The starting design was a nanobody that sat against the NadR/Ttd14 AAA domain-containing protein from Bacteroidota, touching it with all three binding loops (CDRs). Every structure and binding outcome described here was computed, and none was measured.

Target sequence: MMKKVVLTGPESSGKTVLAEKLAKHYQTVWVPEYAREYCKKHGNVDLTPMDFAHIAGGQLLLEDQMAKKANGLLICDTDLISTEVWADYFLDECPKWIMETNRTRYYDLFLLLAPDIPWIDDGIRNFNHIREEHFEKLRDGLKKRGVPFEIISGDFGERFQRAVKIIDWMLR

Starting nanobody: DVQLQESGGGLVQAGGSLRLSCAASGSFSRFAIAGWWRQAPGKEREFVARISRRGRAELADSVKGRFTISIDSAENTLALQMNRLKPEDTAVYYCFAWYFVEYWGQGTQVTVSS

Predicted structure:
Amino acid sequence: MMKKVVLTGPESSGKTVLAEKLAKHYQTVWVPEYAREYCKKHGNVDLTPMDFAHIAGGQLLLEDQMAKKANGLLICDTDLISTEVWADYFLDECPKWIMETNRTRYYDLFLLLAPDIPWIDDGIRNFNHIREEHFEKLRDGLKKRGVPFEIISGDFGERFQRAVKIIDWMLR
Amino acid sequence: DVQLQESGGGLVQAGGSLRLSCAASGSFSRFAIAGWWRQAPGKEREFVARISRRGRAELADSVKGRFTISIDSAENTLALQMNRLKPEDTAVYYCFAWYFVEYWGQGTQVTVSS
């Protein structure tokens, strides 16, 4: 039975690099974040509910296409929980079908990447960035779905080793 | 590169009012979130207010009912109206905006005398 693992986390949390390296480690494929391709073609200014519908639909289609090429394990760079959180940020709402899909679509494991926040003691920077809030919204979204998830933190090597350990355990 | 510049700071007596403005080098309509943070001497920076592109405002409990945040699309400015000011509101106020990355202004001093 094929297993699906989702990497999620705020911007600059290293999701894409980790997804690619995990796919190589397990000799399988990974699903890129469709929003990047979509925004490259259509811009990222004044995003609308229709843009989020296209992004969500494209992500699901890409996920299903790559699942056909997977070797027992599919590594997903993001899912629609992330799309829901982004829609709230940009639209102050989320299309209902995205929320319904989040209630029904199955994944075996989520790995939630913690934000890397450098320690800066200069008095003009702080640790209350949108990235920390974004992480909390993702964590809360995962908790509300009641799906299995693990928080991944540390440098890239530590994150990779921890992710491999968790996935190996799941695959037993 | 986006640059944010605050104005409208100054000295005001307790109970008075002050209006801060923030101009952006680009359009404020491009940001998903814009807002204000403040830092008093010897204290950590704290959230004051923010507003989404669609006009949803959130204010810190300490300023609710006294401060109002708005975006003036015609003038392309973010505003913070501060009423019934208290000495505790004395701080450097920073303009903040977000669209995938965070943008911060240089800060403007607000001093509330007792």

Numbering runs sequentially along each chain, not by an antibody scheme. The binder's CDR3 laid aromatic side chains on a hydrophobic patch formed by target W86, Y89, F90 and I130. CDR1 touched the same patch, while CDR2 reached the target's acidic D92 and E133. This design was the first baseline.

Round 1 made four CDR3 changes: F96L, Y99Q, F100S and E102A. Binder F96 and E102 had contacted target I130, while Y99 and F100 lay against target N44 and F90. Computed binding went down sharply, and no reliable pose emerged. Losing so much aromatic surface was a plausible cause.

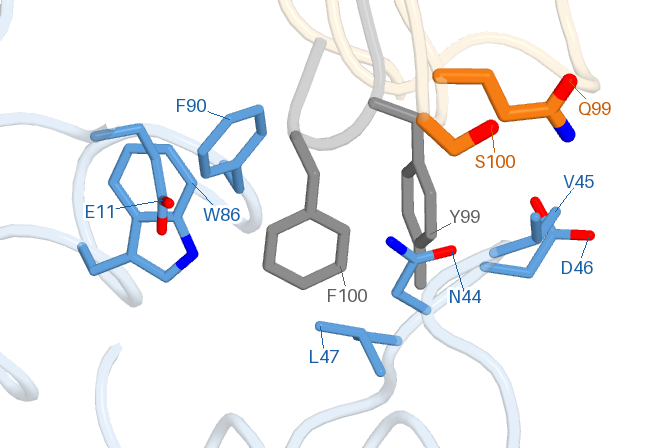
Y99Q and F100S near target N44, W86 and F90, with old side chains gray, new ones orange and target residues blue. Each close-up shows one of several predicted models, with close polar atoms joined by dashes; the description keeps to bonds found in a majority of the models.

Round 2 paired W98D with Y99F. Binder W98 had spanned the hydrophobic patch, and Y99 had hydrogen-bonded to the backbone of target N44. Predicted affinity decreased greatly, leaving the placement uncertain. Burying a charged aspartate was probably costly, though its effect was not isolated.

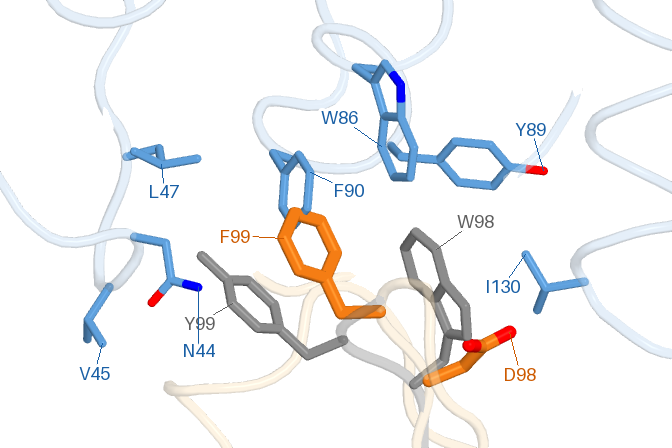
W98D and Y99F, overlaid on the baseline pose, near target N44, W86, Y89 and F90.

Round 3 introduced A32Y and E102Y. Binder A32 had rested on target F90, and E102 had hydrogen-bonded to the backbone of target I130. The result was a steep fall in computed binding, with no dependable pose. Either tyrosine may have been too bulky for its site.

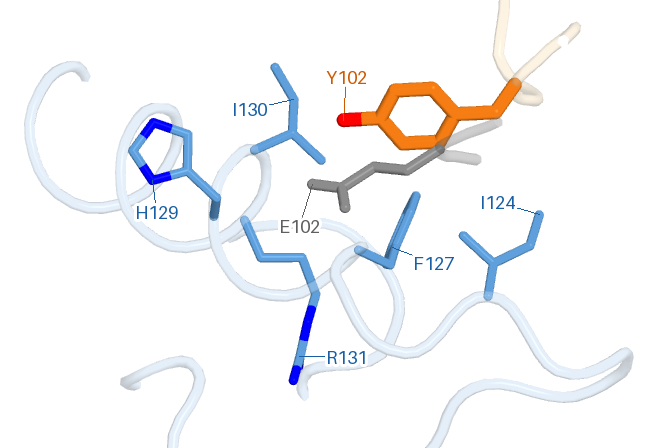
E102Y beside target H129, I130 and R131.

Round 4 combined S52D, R53S, R56A and F100H. Binder S52 and R56 had bonded to target D92, R53 had grazed target D46, and F100 had touched target N44, W86 and F90. Predicted affinity dropped far below the baseline. No convincing complex formed, but making CDR2 more negative likely suited this acidic surface poorly.

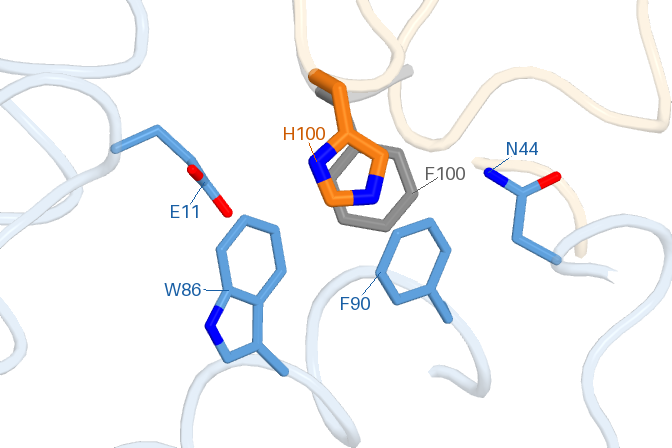
F100H, overlaid on the baseline pose, near target N44, W86 and F90.

Round 5 tested W98R alone, replacing the tryptophan on the target's hydrophobic patch. Computed binding went down heavily, and the nanobody could not be placed reliably. As with aspartate, the likely problem was a charge among nonpolar neighbours.

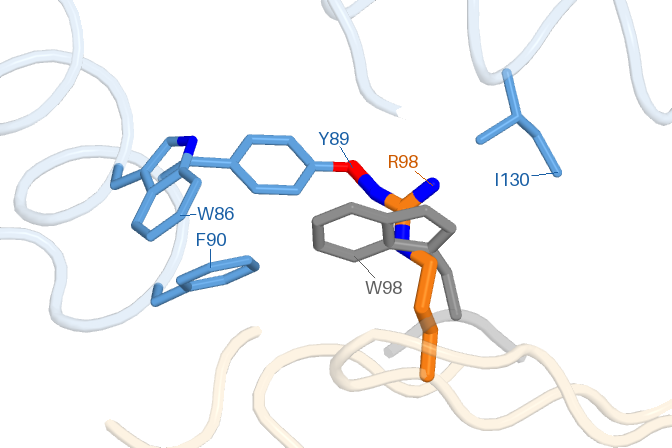
W98R among target W86, Y89, F90 and I130.

Round 6 made R50Y and R53N. Binder R50 had formed a salt bridge with target E133, whereas R53 only brushed target D46, L47 and F90. A large decrease in predicted affinity followed, without a trustworthy pose. Tyrosine cannot supply that salt bridge, which may explain the loss.

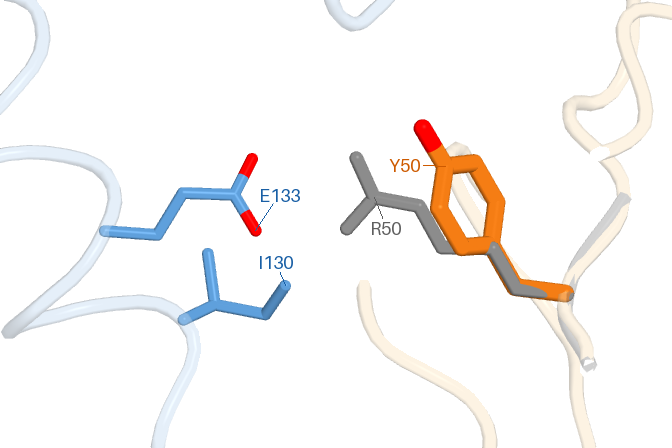
R50Y, overlaid on the baseline pose, near target I130 and E133.

Round 7 made R53K and F96Y, replacing the arginine that brushed target D46 and the ring that lay on target I130. Computed binding went up, and both changes entered the baseline. K53 formed a salt bridge with target D46, and Y96 leaned on target H129. Either contact could have contributed.

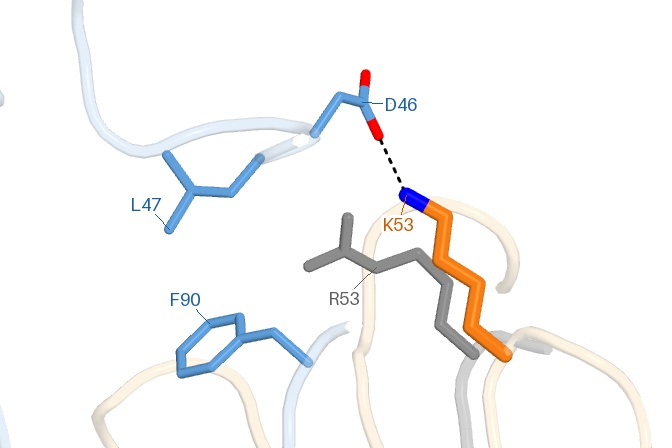
R53K near target D46, L47 and F90.

Round 8 tried W98L, where the tryptophan had touched target W86, Y89, F90 and I130. Predicted affinity increased, so leucine was carried forward. It kept these partners except F90. Binder S29, R30 and A32 gained contacts with target D46, N44 and Y89, respectively, while binder R56, Y99 and F100 lost some of theirs. A smaller side chain that remained hydrophobic may have let the loops settle differently.

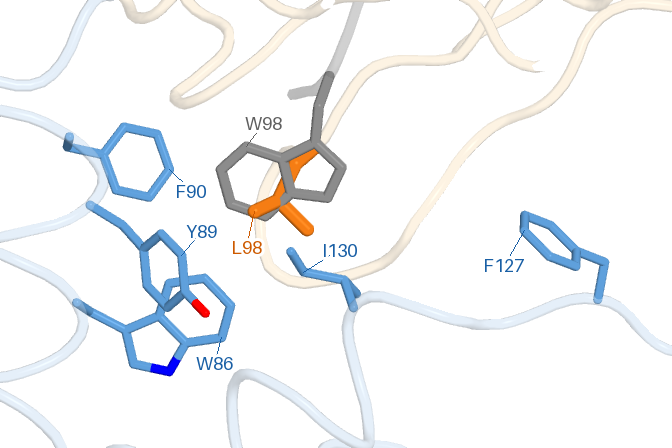
W98L among target W86, Y89, F90 and I130.

Round 9 brought together R54F, Y99R, F100I and E102D. Binder R54 had contacted target L91, D92 and E93; Y99 and F100 had covered target L47 and F90; and E102 had touched target N128 and I130. Computed binding fell a long way. The nanobody adopted another pose, with F54 against target Y89, R99 paired with target D46, I100 on target L47 and D102 scarcely engaged. The two lost rings had probably helped fix its orientation.

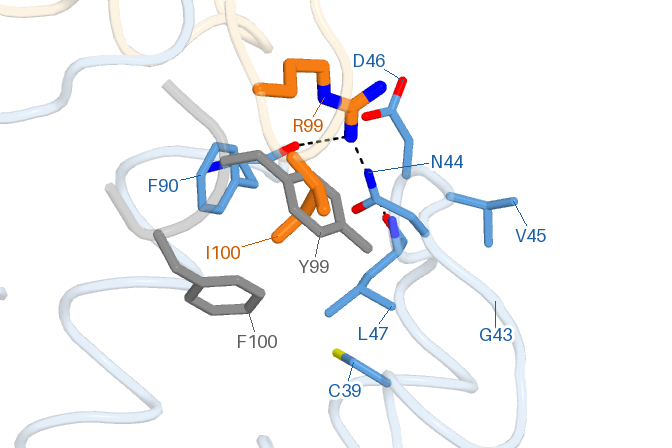
Y99R and F100I near target D46, L47 and F90.

Round 10 made R30A and V101R. Binder R30 had lain along target N44 and D46, and V101 against target E11. Predicted affinity decreased sharply. With no reliable pose, the contacts offered no clear explanation.

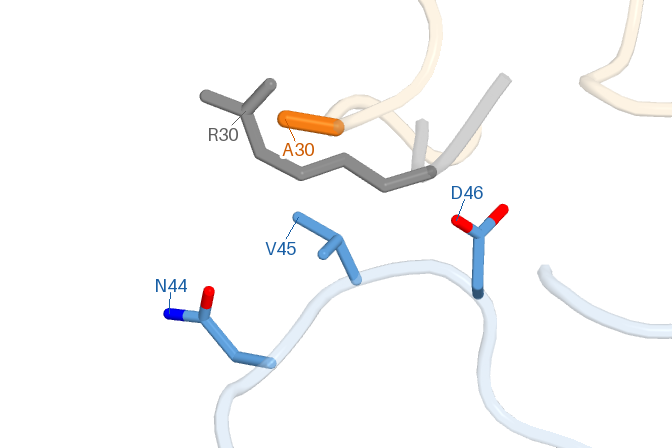
R30A beside target N44, V45 and D46.

Round 11 joined A32M with L98R. Binder A32 had touched target Y89 and F90, and L98 had touched target W86, Y89 and I130. Computed binding went far down, and the placement was unresolved. Charge at position 98 was again a likely cause, although methionine might also have crowded the patch.

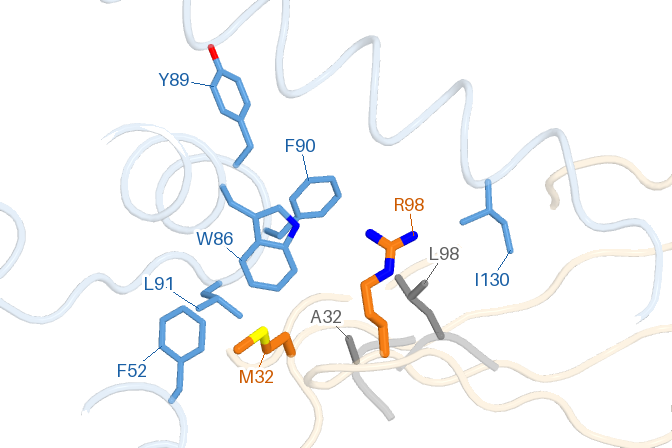
L98R and A32M near target W86, Y89, F90 and I130.

Round 12 made R30Y, R50Q, K53R and Y99I. Binder R30 had touched target N44 and D46, R50 and K53 had paired with target E133 and D46, and Y99 had covered target L47 and F90. The loss of predicted affinity was large, with no credible pose. Removing the R50 charge or the Y99 ring could have been responsible.

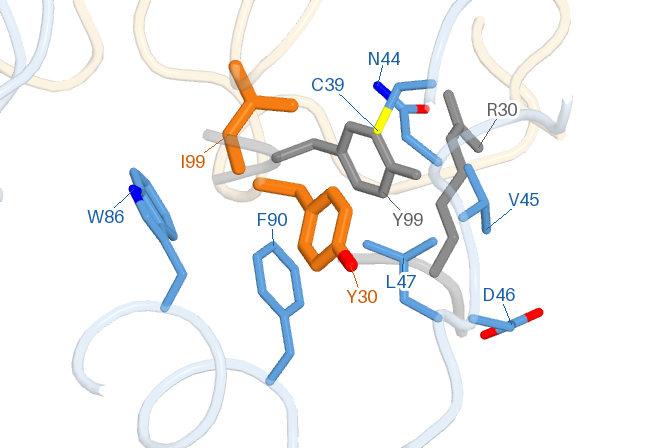
Y99I and R30Y near target N44, D46, L47 and F90.

Round 13 paired R30A with R56K. Binder R30 had rested on target N44 and D46, and R56 had formed a salt bridge with target D92. Computed binding went down. A30 retained only target D46, and K56 found no steady partner. Binder S29 and R54 also lost bonds to target D46 and E93. Together these losses may have outweighed a new hydrogen bond from Y99 to the backbone of target G43.

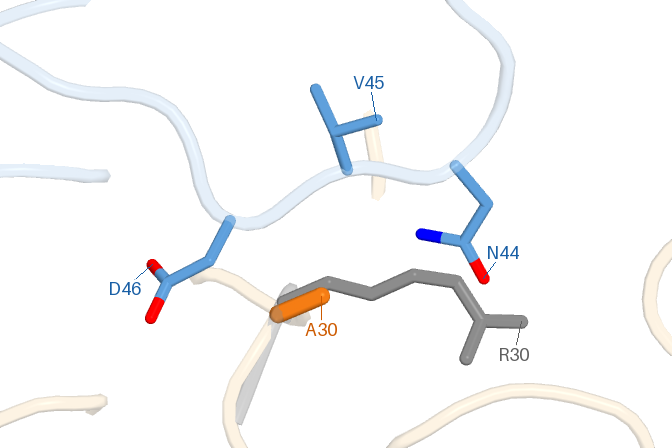
R30A near target N44, V45 and D46.

Round 14 combined R30A, R54K, V101R and E102D. Binder R30 had contacted target N44 and D46, R54 the target's L91 to E93 stretch, V101 target E11, and E102 target N128 and I130. Predicted affinity increased, and all four joined the baseline. A30 touched target D46, K54 hydrogen-bonded to the backbone of target D88, R101 lay on target E11, and D102 formed a salt bridge with target R131. Binder I33, W37 and F47 gained packing around target H129 and I130, while R56 lost its bridge to target D92. Since R30A and V101R had fared badly in round 10, their effect apparently depended on K54, D102 or both.

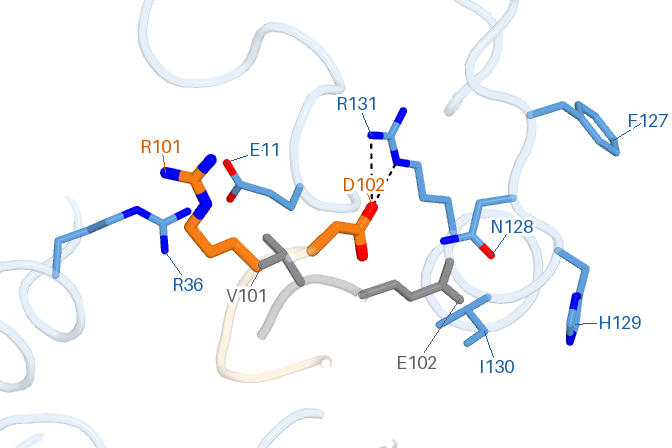
E102D and V101R near target E11, I130 and R131.

Round 15 made S29R and R56K. Binder S29 had only skimmed target D46, and R56 by now had no stable contact. Computed binding went up, and both were kept. R29 still just skimmed D46 and K56 remained free, so their own contacts did not explain the gain. A new hydrogen bond from binder D102 to target S12 may have helped.

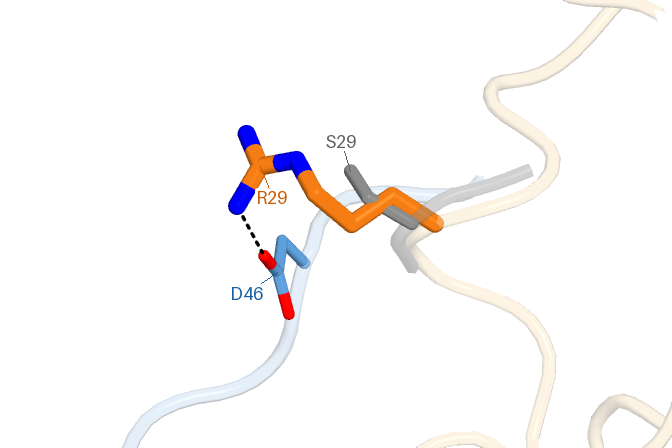
S29R beside target D46.

The round 15 design was the best overall, with predicted affinity far above the start. It carried S29R, R30A, R53K, R54K, R56K, F96Y, W98L, V101R and E102D.

Final nanobody: DVQLQESGGGLVQAGGSLRLSCAASGSFRAFAIAGWWRQAPGKEREFVARISKKGKAELADSVKGRFTISIDSAENTLALQMNRLKPEDTAVYYCYALYFRDYWGQGTQVTVSS

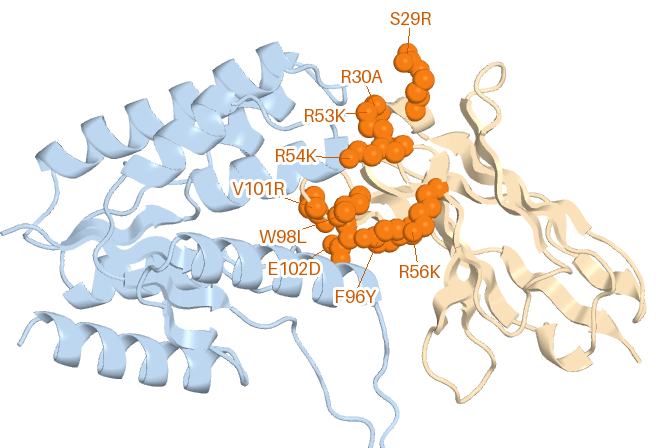
The final complex, with the target pale blue, the binder pale orange and side chains that differ from the start as orange spheres.

Against this target, the predictions favored a hydrophobic centre with a polar rim. At the centre, binder L98 lay on target W86, while the aromatic Y99 and F100 covered target C39, L47 and F90. The binder's small A32 and nonpolar I33 met target Y89, and its Y96 met target I130. At the rim, the favored binder offered positive R50 and K53 to target E133 and D46, K54 to the backbone of target D88 and L91, and a short acidic D102 to target S12.

The clearest preference was at binder position 98, where single changes favored leucine over tryptophan and strongly disfavored arginine. The predictions also argued against removing the rings at binder positions 99 and 100, enlarging A32 or neutralizing R50, although those changes were only tried in combinations.